Biochemist: Which surface of the target, TusB from Gammaproteobacteria, does this minibinder cover?

The target sequence is MTLHLVTASPFSSPALEQCLAQLGDKDGILLLEDGVYALNAPSWQRRLNALNQPVYVLQSDCLARGMGESPALFHSVDMASVVELTLEYNNSLTWT

The starting binder is SSLTAEERKEIKEEIAKIVKEFVKKLEELAKKDDGKDGASLAPYLGNRILLRYYLRFVNALDSQ

In silico complex, binder last:
């Protein structure tokens, strides 16, 4: 059970593609920093919504970038919830 | 260095407890400022920095 931390925009990095290639059945994805820009691409929203694994989005990083919440809701989390997520998984990997 | 899986879990849990309490406290301070201009930025910036270092710590701990 791995928590995947995606910190780079899919518009400038293969990080999210690489993350999906290694995503296990009981894993989770956290979009943070520039990784939240995935939510600006309808194709990425569809791919992420089709996953069985939970996708989390750090709310403060979205707000800092002027983003509103998407109608295709992901699990919006605050900073304290991110800390809790790191305890719910056995380990974490960062994709940049 | 070479920590066991159990030692990594114990260290992560202790640090997470401290970080979570600090994050919650800073959020409370930001709310007391009632959202007035500029006065609530310091707790927000502190929390972003703290979270960044916490995640780097966890990633390093889980990678080794």
């Amino acid at each position: 059970m791995t928590l995947h931390l995606v910190t780079a925009s899919p518009f400038s990095s293969p990080a999210l593609e690489q993350c999906l290639a290694q995503l296990g059945d009981k894993d989770g994805i956290l979009l943070l920093e520039d990784g939240v820009y995935a939510l600006n691409a309808p194709s990425w929203q569809r791919r992420l919504n089709a996953l069985n694994q939970p996708v989390y989005v750090l709310q403060s990083d979205c707000l800092a970038r002027g983003m509103g919440e998407s109608p295709a809701l992901f699990h919006s989390v605050d900073m304290a919830s991110v800390v809790e997520l790191t305890l719910e998984y056995n380990n974490s990997l960062t994709w940049t | 260095s070479s920590l066991t899986a159990e030692e990594r879990k114990e260290i992560k849990e202790e640090i997470a407890k401290i970080v979570k309490e600090f994050v919650k406290k800073l959020e409370e301070l930001a709310k007391k400022d009632d959202g007035k201009d500029g006065a609530s930025l310091a707790p927000y910036l502190g929390n972003r920095i703290l979270l960044r270092y916490y995640l780097r710590f966890v990633n390093a701990l889980d990678s080794q």

Structural biologist: Mainly the target helix running from M79 to L87, whose exposed face is largely nonpolar. Acidic target residues such as D61 and D78 lie near one end, and a strand carrying N91 and S92 lies beyond the other. The binder lays two helices over this surface. All the structures and outcomes here are computed predictions, untested by experiment.

Biochemist: What do E13K, D34E and N47M do to the starting binder?

Structural biologist: They are predicted to stabilize the complex, and this candidate becomes the running best. On the binder's second helix, M47 rests against target M79 as asparagine did, and is plausibly a better nonpolar partner. Binder position 13 still only grazes target L87, and loop position 34 has no lasting contact. No mutation can take sole credit.

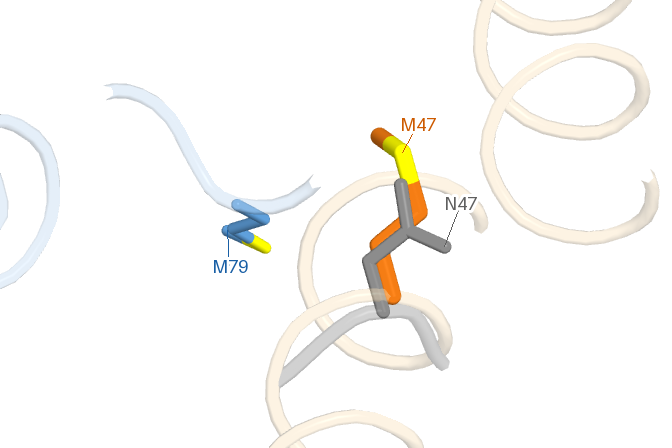
N47M beside target M79, with the old side chain gray, the new one orange and target residues blue. Dashes in these pictures mark polar contacts in a single prediction; a bond that most other predictions lack is treated as absent in the text.

Biochemist: What about N59H, D62E and S63A?

Structural biologist: Predicted stability is about unchanged, so they are not kept. At the end of the binder's second helix, E62 preserves aspartate's packing against target N91 and hydrogen bonding to S92. Binder H59 loses the hydrogen bond to target T94, with no evident net cost. Binder position 63 has no lasting contact either way.

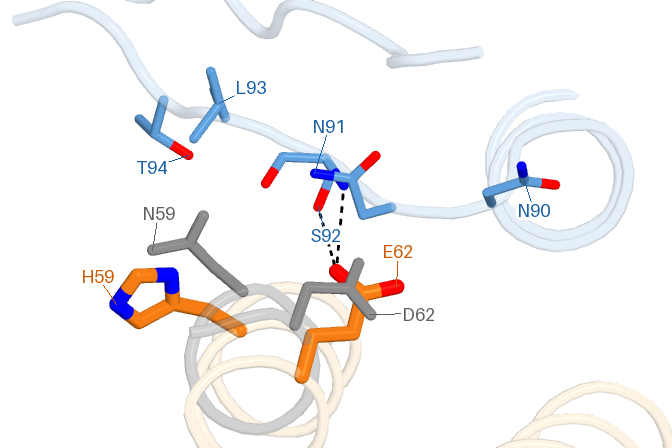
D62E and N59H with target N90 through T94.

Biochemist: And K20P, M47Y and Y54F?

Structural biologist: That candidate is predicted to destabilize the complex severely and is dropped. No reliable placement emerges, so the new contacts are unknown. In the running best, binder K20 lies against target V83 and E84, binder M47 against target M79, and binder Y54 against target V83 and T86. Proline could disrupt the binder's first helix, although the other mutations may contribute.

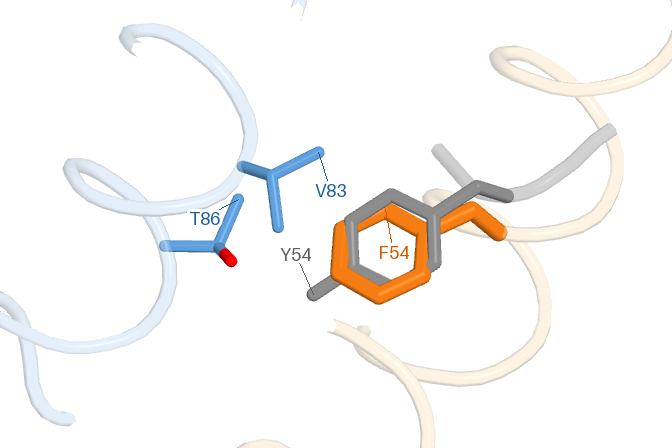
Y54F with target V83 and T86.

Biochemist: How do V19E, R48W and N59V fare?

Structural biologist: They are predicted to destabilize the complex greatly, leaving the binder's position uncertain, and are discarded. Tryptophan cannot reproduce binder R48's salt bridges to target E33 and D61, and valine cannot supply binder N59's hydrogen bond to target T94. V19E also puts a charge near nonpolar target V83, which may be costly.

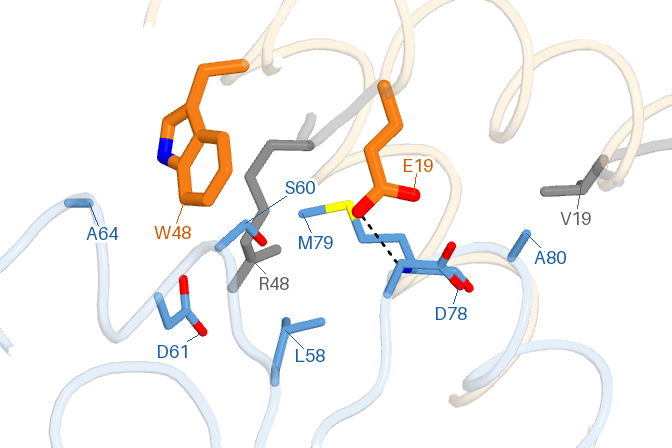
R48W and V19E with target residues including D61, D78 and M79.

Biochemist: What happens with L51I and R52K?

Structural biologist: The complex is predicted to be about as stable, and the running best stands. On the second helix, binder I51 keeps leucine's contact with target M79 but loses V82, while binder K52 gives up a faint contact with target E33. New packing of binder V58 against target T86 may compensate.

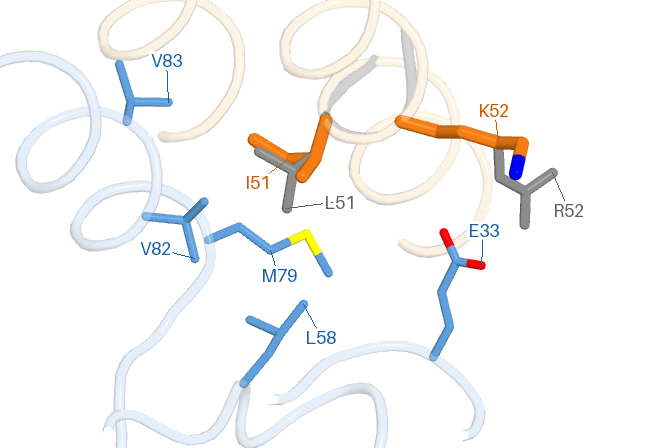
L51I and R52K with target residues including E33, M79 and V82.

Biochemist: And K12R, A16F and L51R?

Structural biologist: These are predicted to destabilize the complex sharply and are not retained. In the running best, binder K12 and A16 both lie against target L87, and binder L51 against target M79 and V82. Without a trustworthy arrangement for the candidate I can only infer a cause: arginine may bury a charge at position 51, or phenylalanine may crowd position 16.

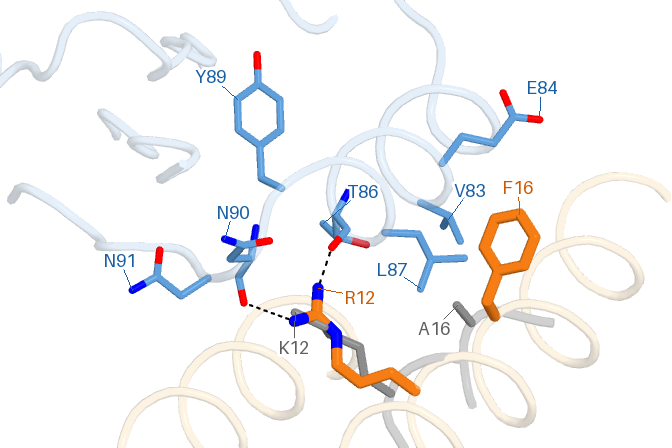
K12R and A16F with target residues including T86 and L87.

Biochemist: What do K20I and D62E give?

Structural biologist: A new running best, predicted to stabilize the complex. Where lysine lay across target V83 and E84, binder I20 rests on V83, a natural partner for a branched hydrocarbon. Binder E62 maintains the contacts with target N91 and S92, and binder K12 gains a hydrogen bond to the target's T86 backbone. Neither mutation is isolated here.

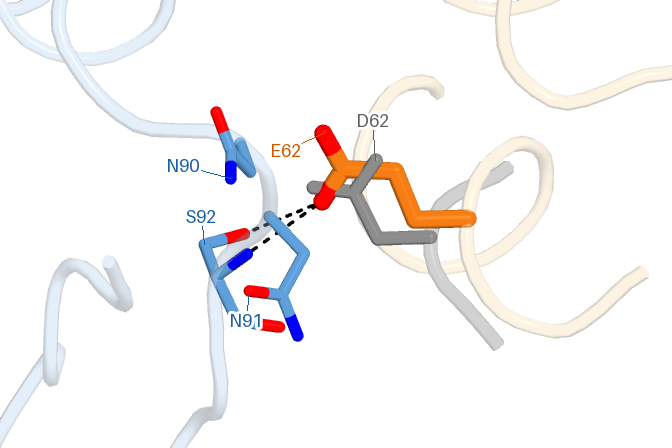
D62E with target N90, N91 and S92.

Biochemist: How about V23L and P43Y?

Structural biologist: This pair is predicted to stabilize the complex further, and both are carried forward. On the first helix, binder V23 touches target A80, whereas the longer leucine reaches M79. Binder position 43 makes no persistent contact either way, but replacing proline may steady the second helix. The gain comes despite binder N59 losing hydrogen bonds to target S92 and T94.

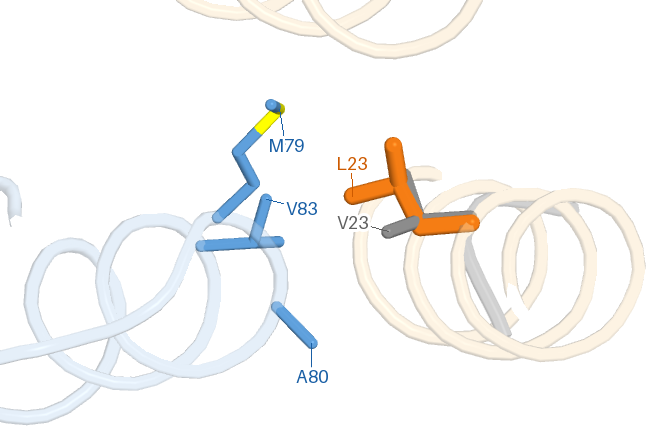
V23L with target M79, A80 and V83.

Biochemist: What about A5M and E27S?

Structural biologist: They leave predicted stability much the same and are not adopted. Serine removes the like-charge pairing of binder E27 with target D78, so that repulsion may matter little. Binder position 5, also on the first helix, stays out of contact.

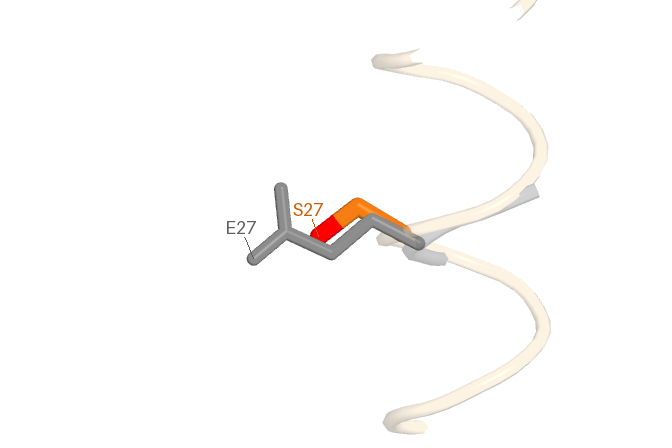
E27S, with no target residue close enough to draw.

Biochemist: And K24H, Y54F and N59H?

Structural biologist: The prediction is essentially neutral, so the running best holds. Binder H24 meets target A80 as lysine did, and binder position 59 remains uninvolved. Binder F54 loses tyrosine's hydrogen bond to target T86 but still lies against V83 and T86, suggesting that the ring matters more than its hydroxyl.

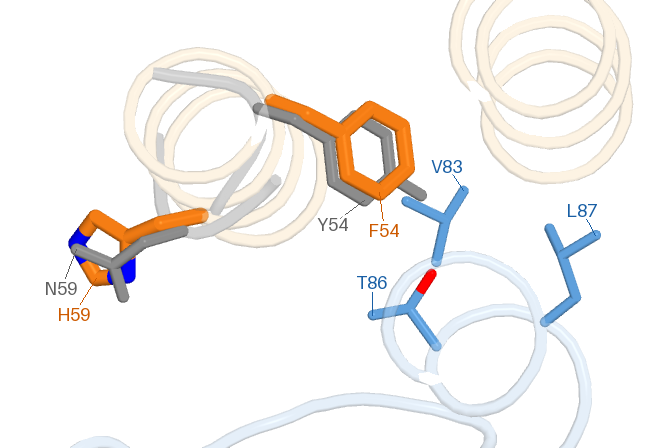
Y54F and N59H with target V83, T86 and L87.

Biochemist: What comes of K12L, R48H and V58H?

Structural biologist: Together they are predicted to destabilize the complex, and are set aside. Binder L12 loses the hydrogen bond to the target's T86 backbone and only skims L87. Binder H48 gives up the salt bridges to target E33 and D61. Although binder H58 now bonds to that T86 backbone, binder E62 loses its bond to the side chain of target S92. The blame cannot be apportioned.

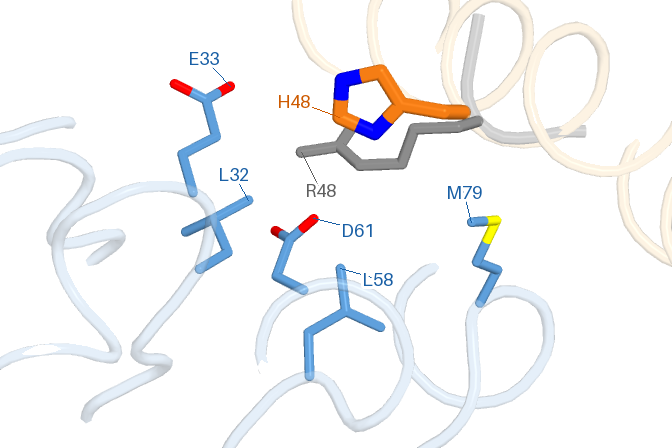
R48H with target residues including E33, D61 and M79.

Biochemist: What if A5M is paired with N59H?

Structural biologist: No appreciable change in stability is predicted, and neither is kept. Neither position has a lasting target contact before or after. Elsewhere, binder Y44 gains contacts with target S60, D61 and A64, while binder L55 leaves target V82.

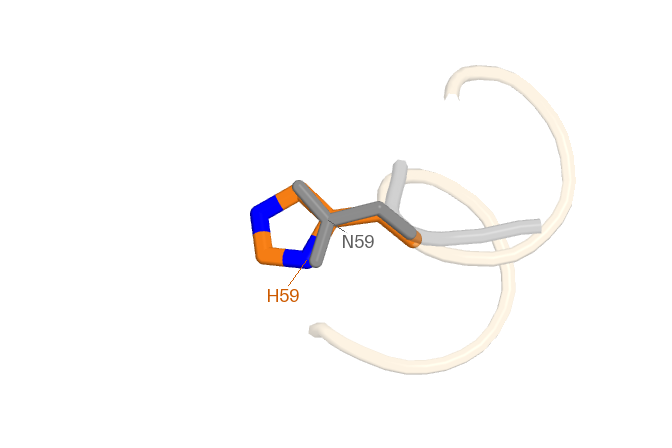
N59H, with no target residue near enough to show.

Biochemist: How do K13G and Y54R fare?

Structural biologist: They are predicted to destabilize the complex drastically and are dropped. The binder has no dependable placement. Arginine replaces the ring that covers target V83 and T86, probably a poor exchange on this surface. Binder K13 only brushes target L87, but glycine there could loosen the first helix.

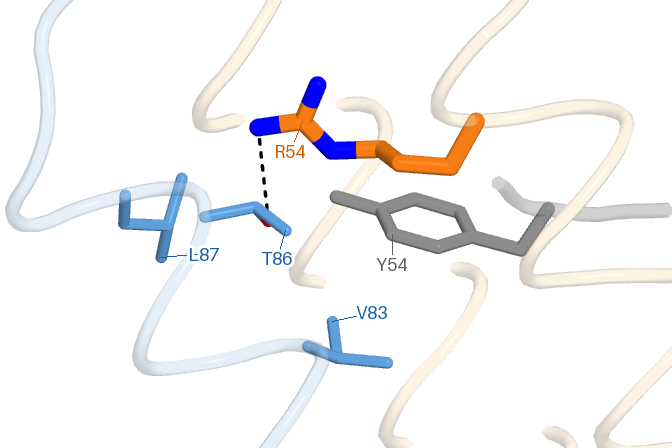
Y54R with target V83, T86 and L87.

Biochemist: And A42G with R48I?

Structural biologist: Predicted stability stays roughly level, so neither is carried forward. Binder position 42 is out of contact either way. Binder I48 loses the salt bridges to target E33 and D61 and retains only a glancing contact with M79. Losing those bridges is therefore unlikely by itself to explain the candidates containing R48W or R48H.

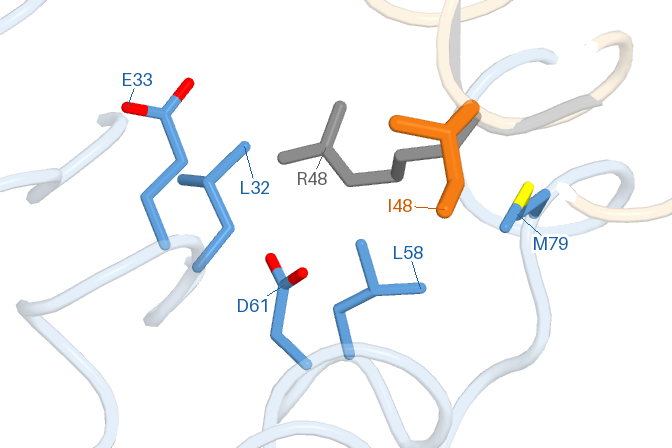
R48I with target residues including E33, D61 and M79.

Biochemist: What about A16P and E62K?

Structural biologist: They are predicted to destabilize the complex severely and are discarded. Binder P16 still meets target L87 but may distort the first helix, where binder K12 loses its contacts with target T86 and L87. Binder K62 lies against target N90 and N91 without glutamate's hydrogen bonds to S92.

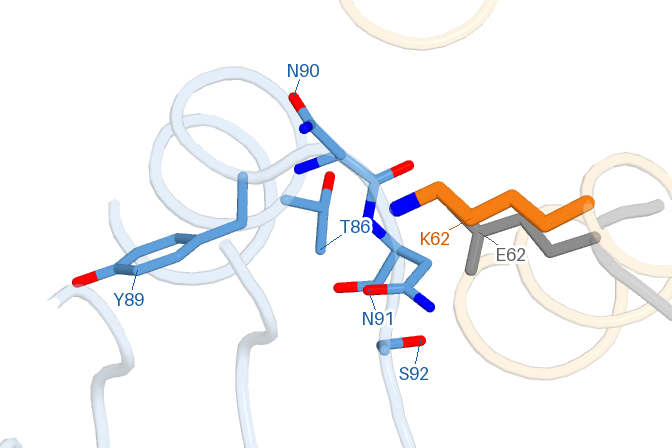
E62K with target residues including N90, N91 and S92.

Biochemist: What is the effect of L23Y and M47T?

Structural biologist: The pair is predicted to destabilize the complex, and the running best remains. Both original binder residues press against target M79. Tyrosine still does, adding target A80, but the short, polar threonine hardly reaches M79. Poorer coverage there is a plausible cause, though tyrosine's bulk could also contribute.

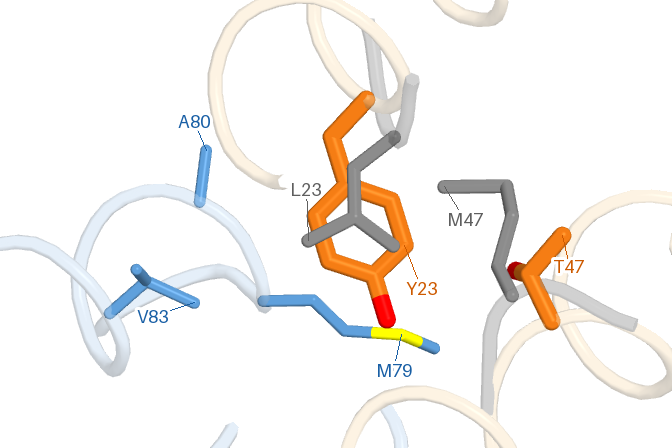
L23Y and M47T with target M79, A80 and V83.

Biochemist: And I20N with R48L?

Structural biologist: Those are predicted to destabilize the complex and are not kept. Binder N20 touches target A80 and V83 and hydrogen-bonds to E84, while binder L48 loses the salt bridges. Since isoleucine is tolerated at 48, replacing the nonpolar cover over target V83 with an amide seems the likelier cost.

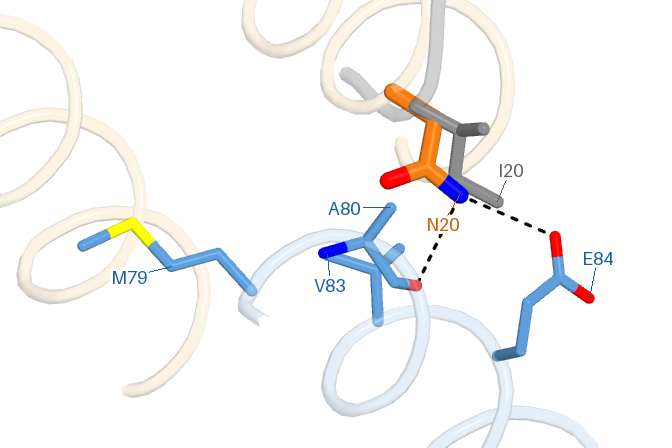
I20N with target M79, A80, V83 and E84.

Biochemist: What about K25E with R48I?

Structural biologist: Predicted stability hardly moves, and the running best stands. Binder position 25 stays off the interface, and binder I48 again forfeits the salt bridges to target E33 and D61, which appear dispensable.

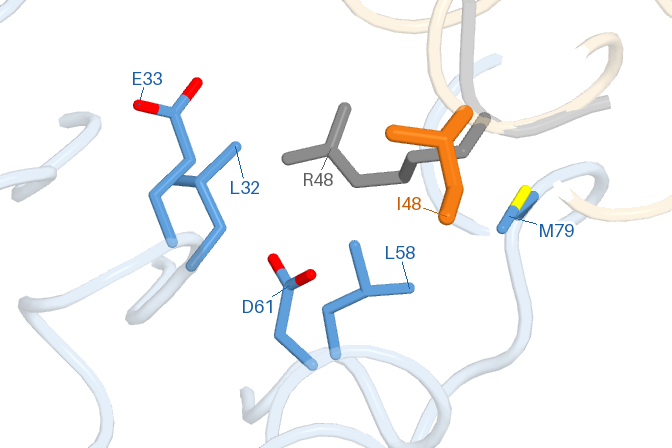
R48I with target L32, E33, L58, D61 and M79.

Biochemist: Which design is best overall?

Structural biologist: The one carrying E13K, K20I, V23L, D34E, P43Y, N47M and D62E. Together they are predicted to stabilize the complex greatly relative to the start, with a confidently modelled interface.

Its sequence is SSLTAEERKEIKKEIAKIVIEFLKKLEELAKKDEGKDGASLAYYLGMRILLRYYLRFVNALESQ

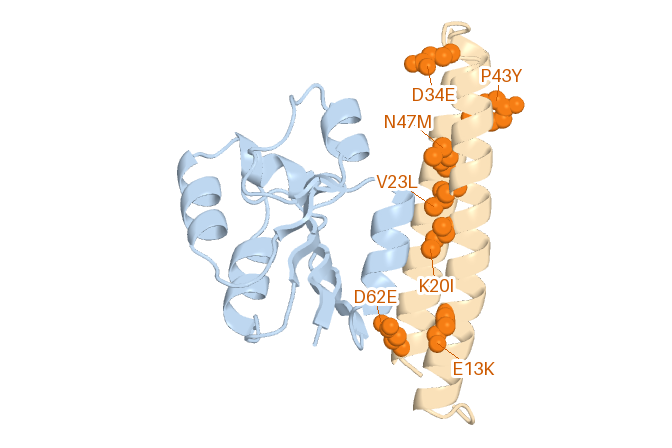
The final complex, with the target pale blue, the binder pale orange and side chains that differ from the start as orange spheres.

Biochemist: What does this target want from a binder?

Structural biologist: The predictions favor nonpolar cover for the target helix: binder L23, M47 and L51 around target M79, binder I20 on target V83, and an aromatic ring at binder position 54 over target V83 and T86. They also favor binder K12 and a small A16 beside target L87, and an acidic side chain at binder position 62 to hydrogen-bond with target S92. The polar contacts of binder R48 and N59 seem optional. Although the mutations come in groups, the predictions argue against proline or glycine within the first helix, charges at binder positions 19, 51 and 54, short polar residues at 20 and 47, and charge reversal at 62.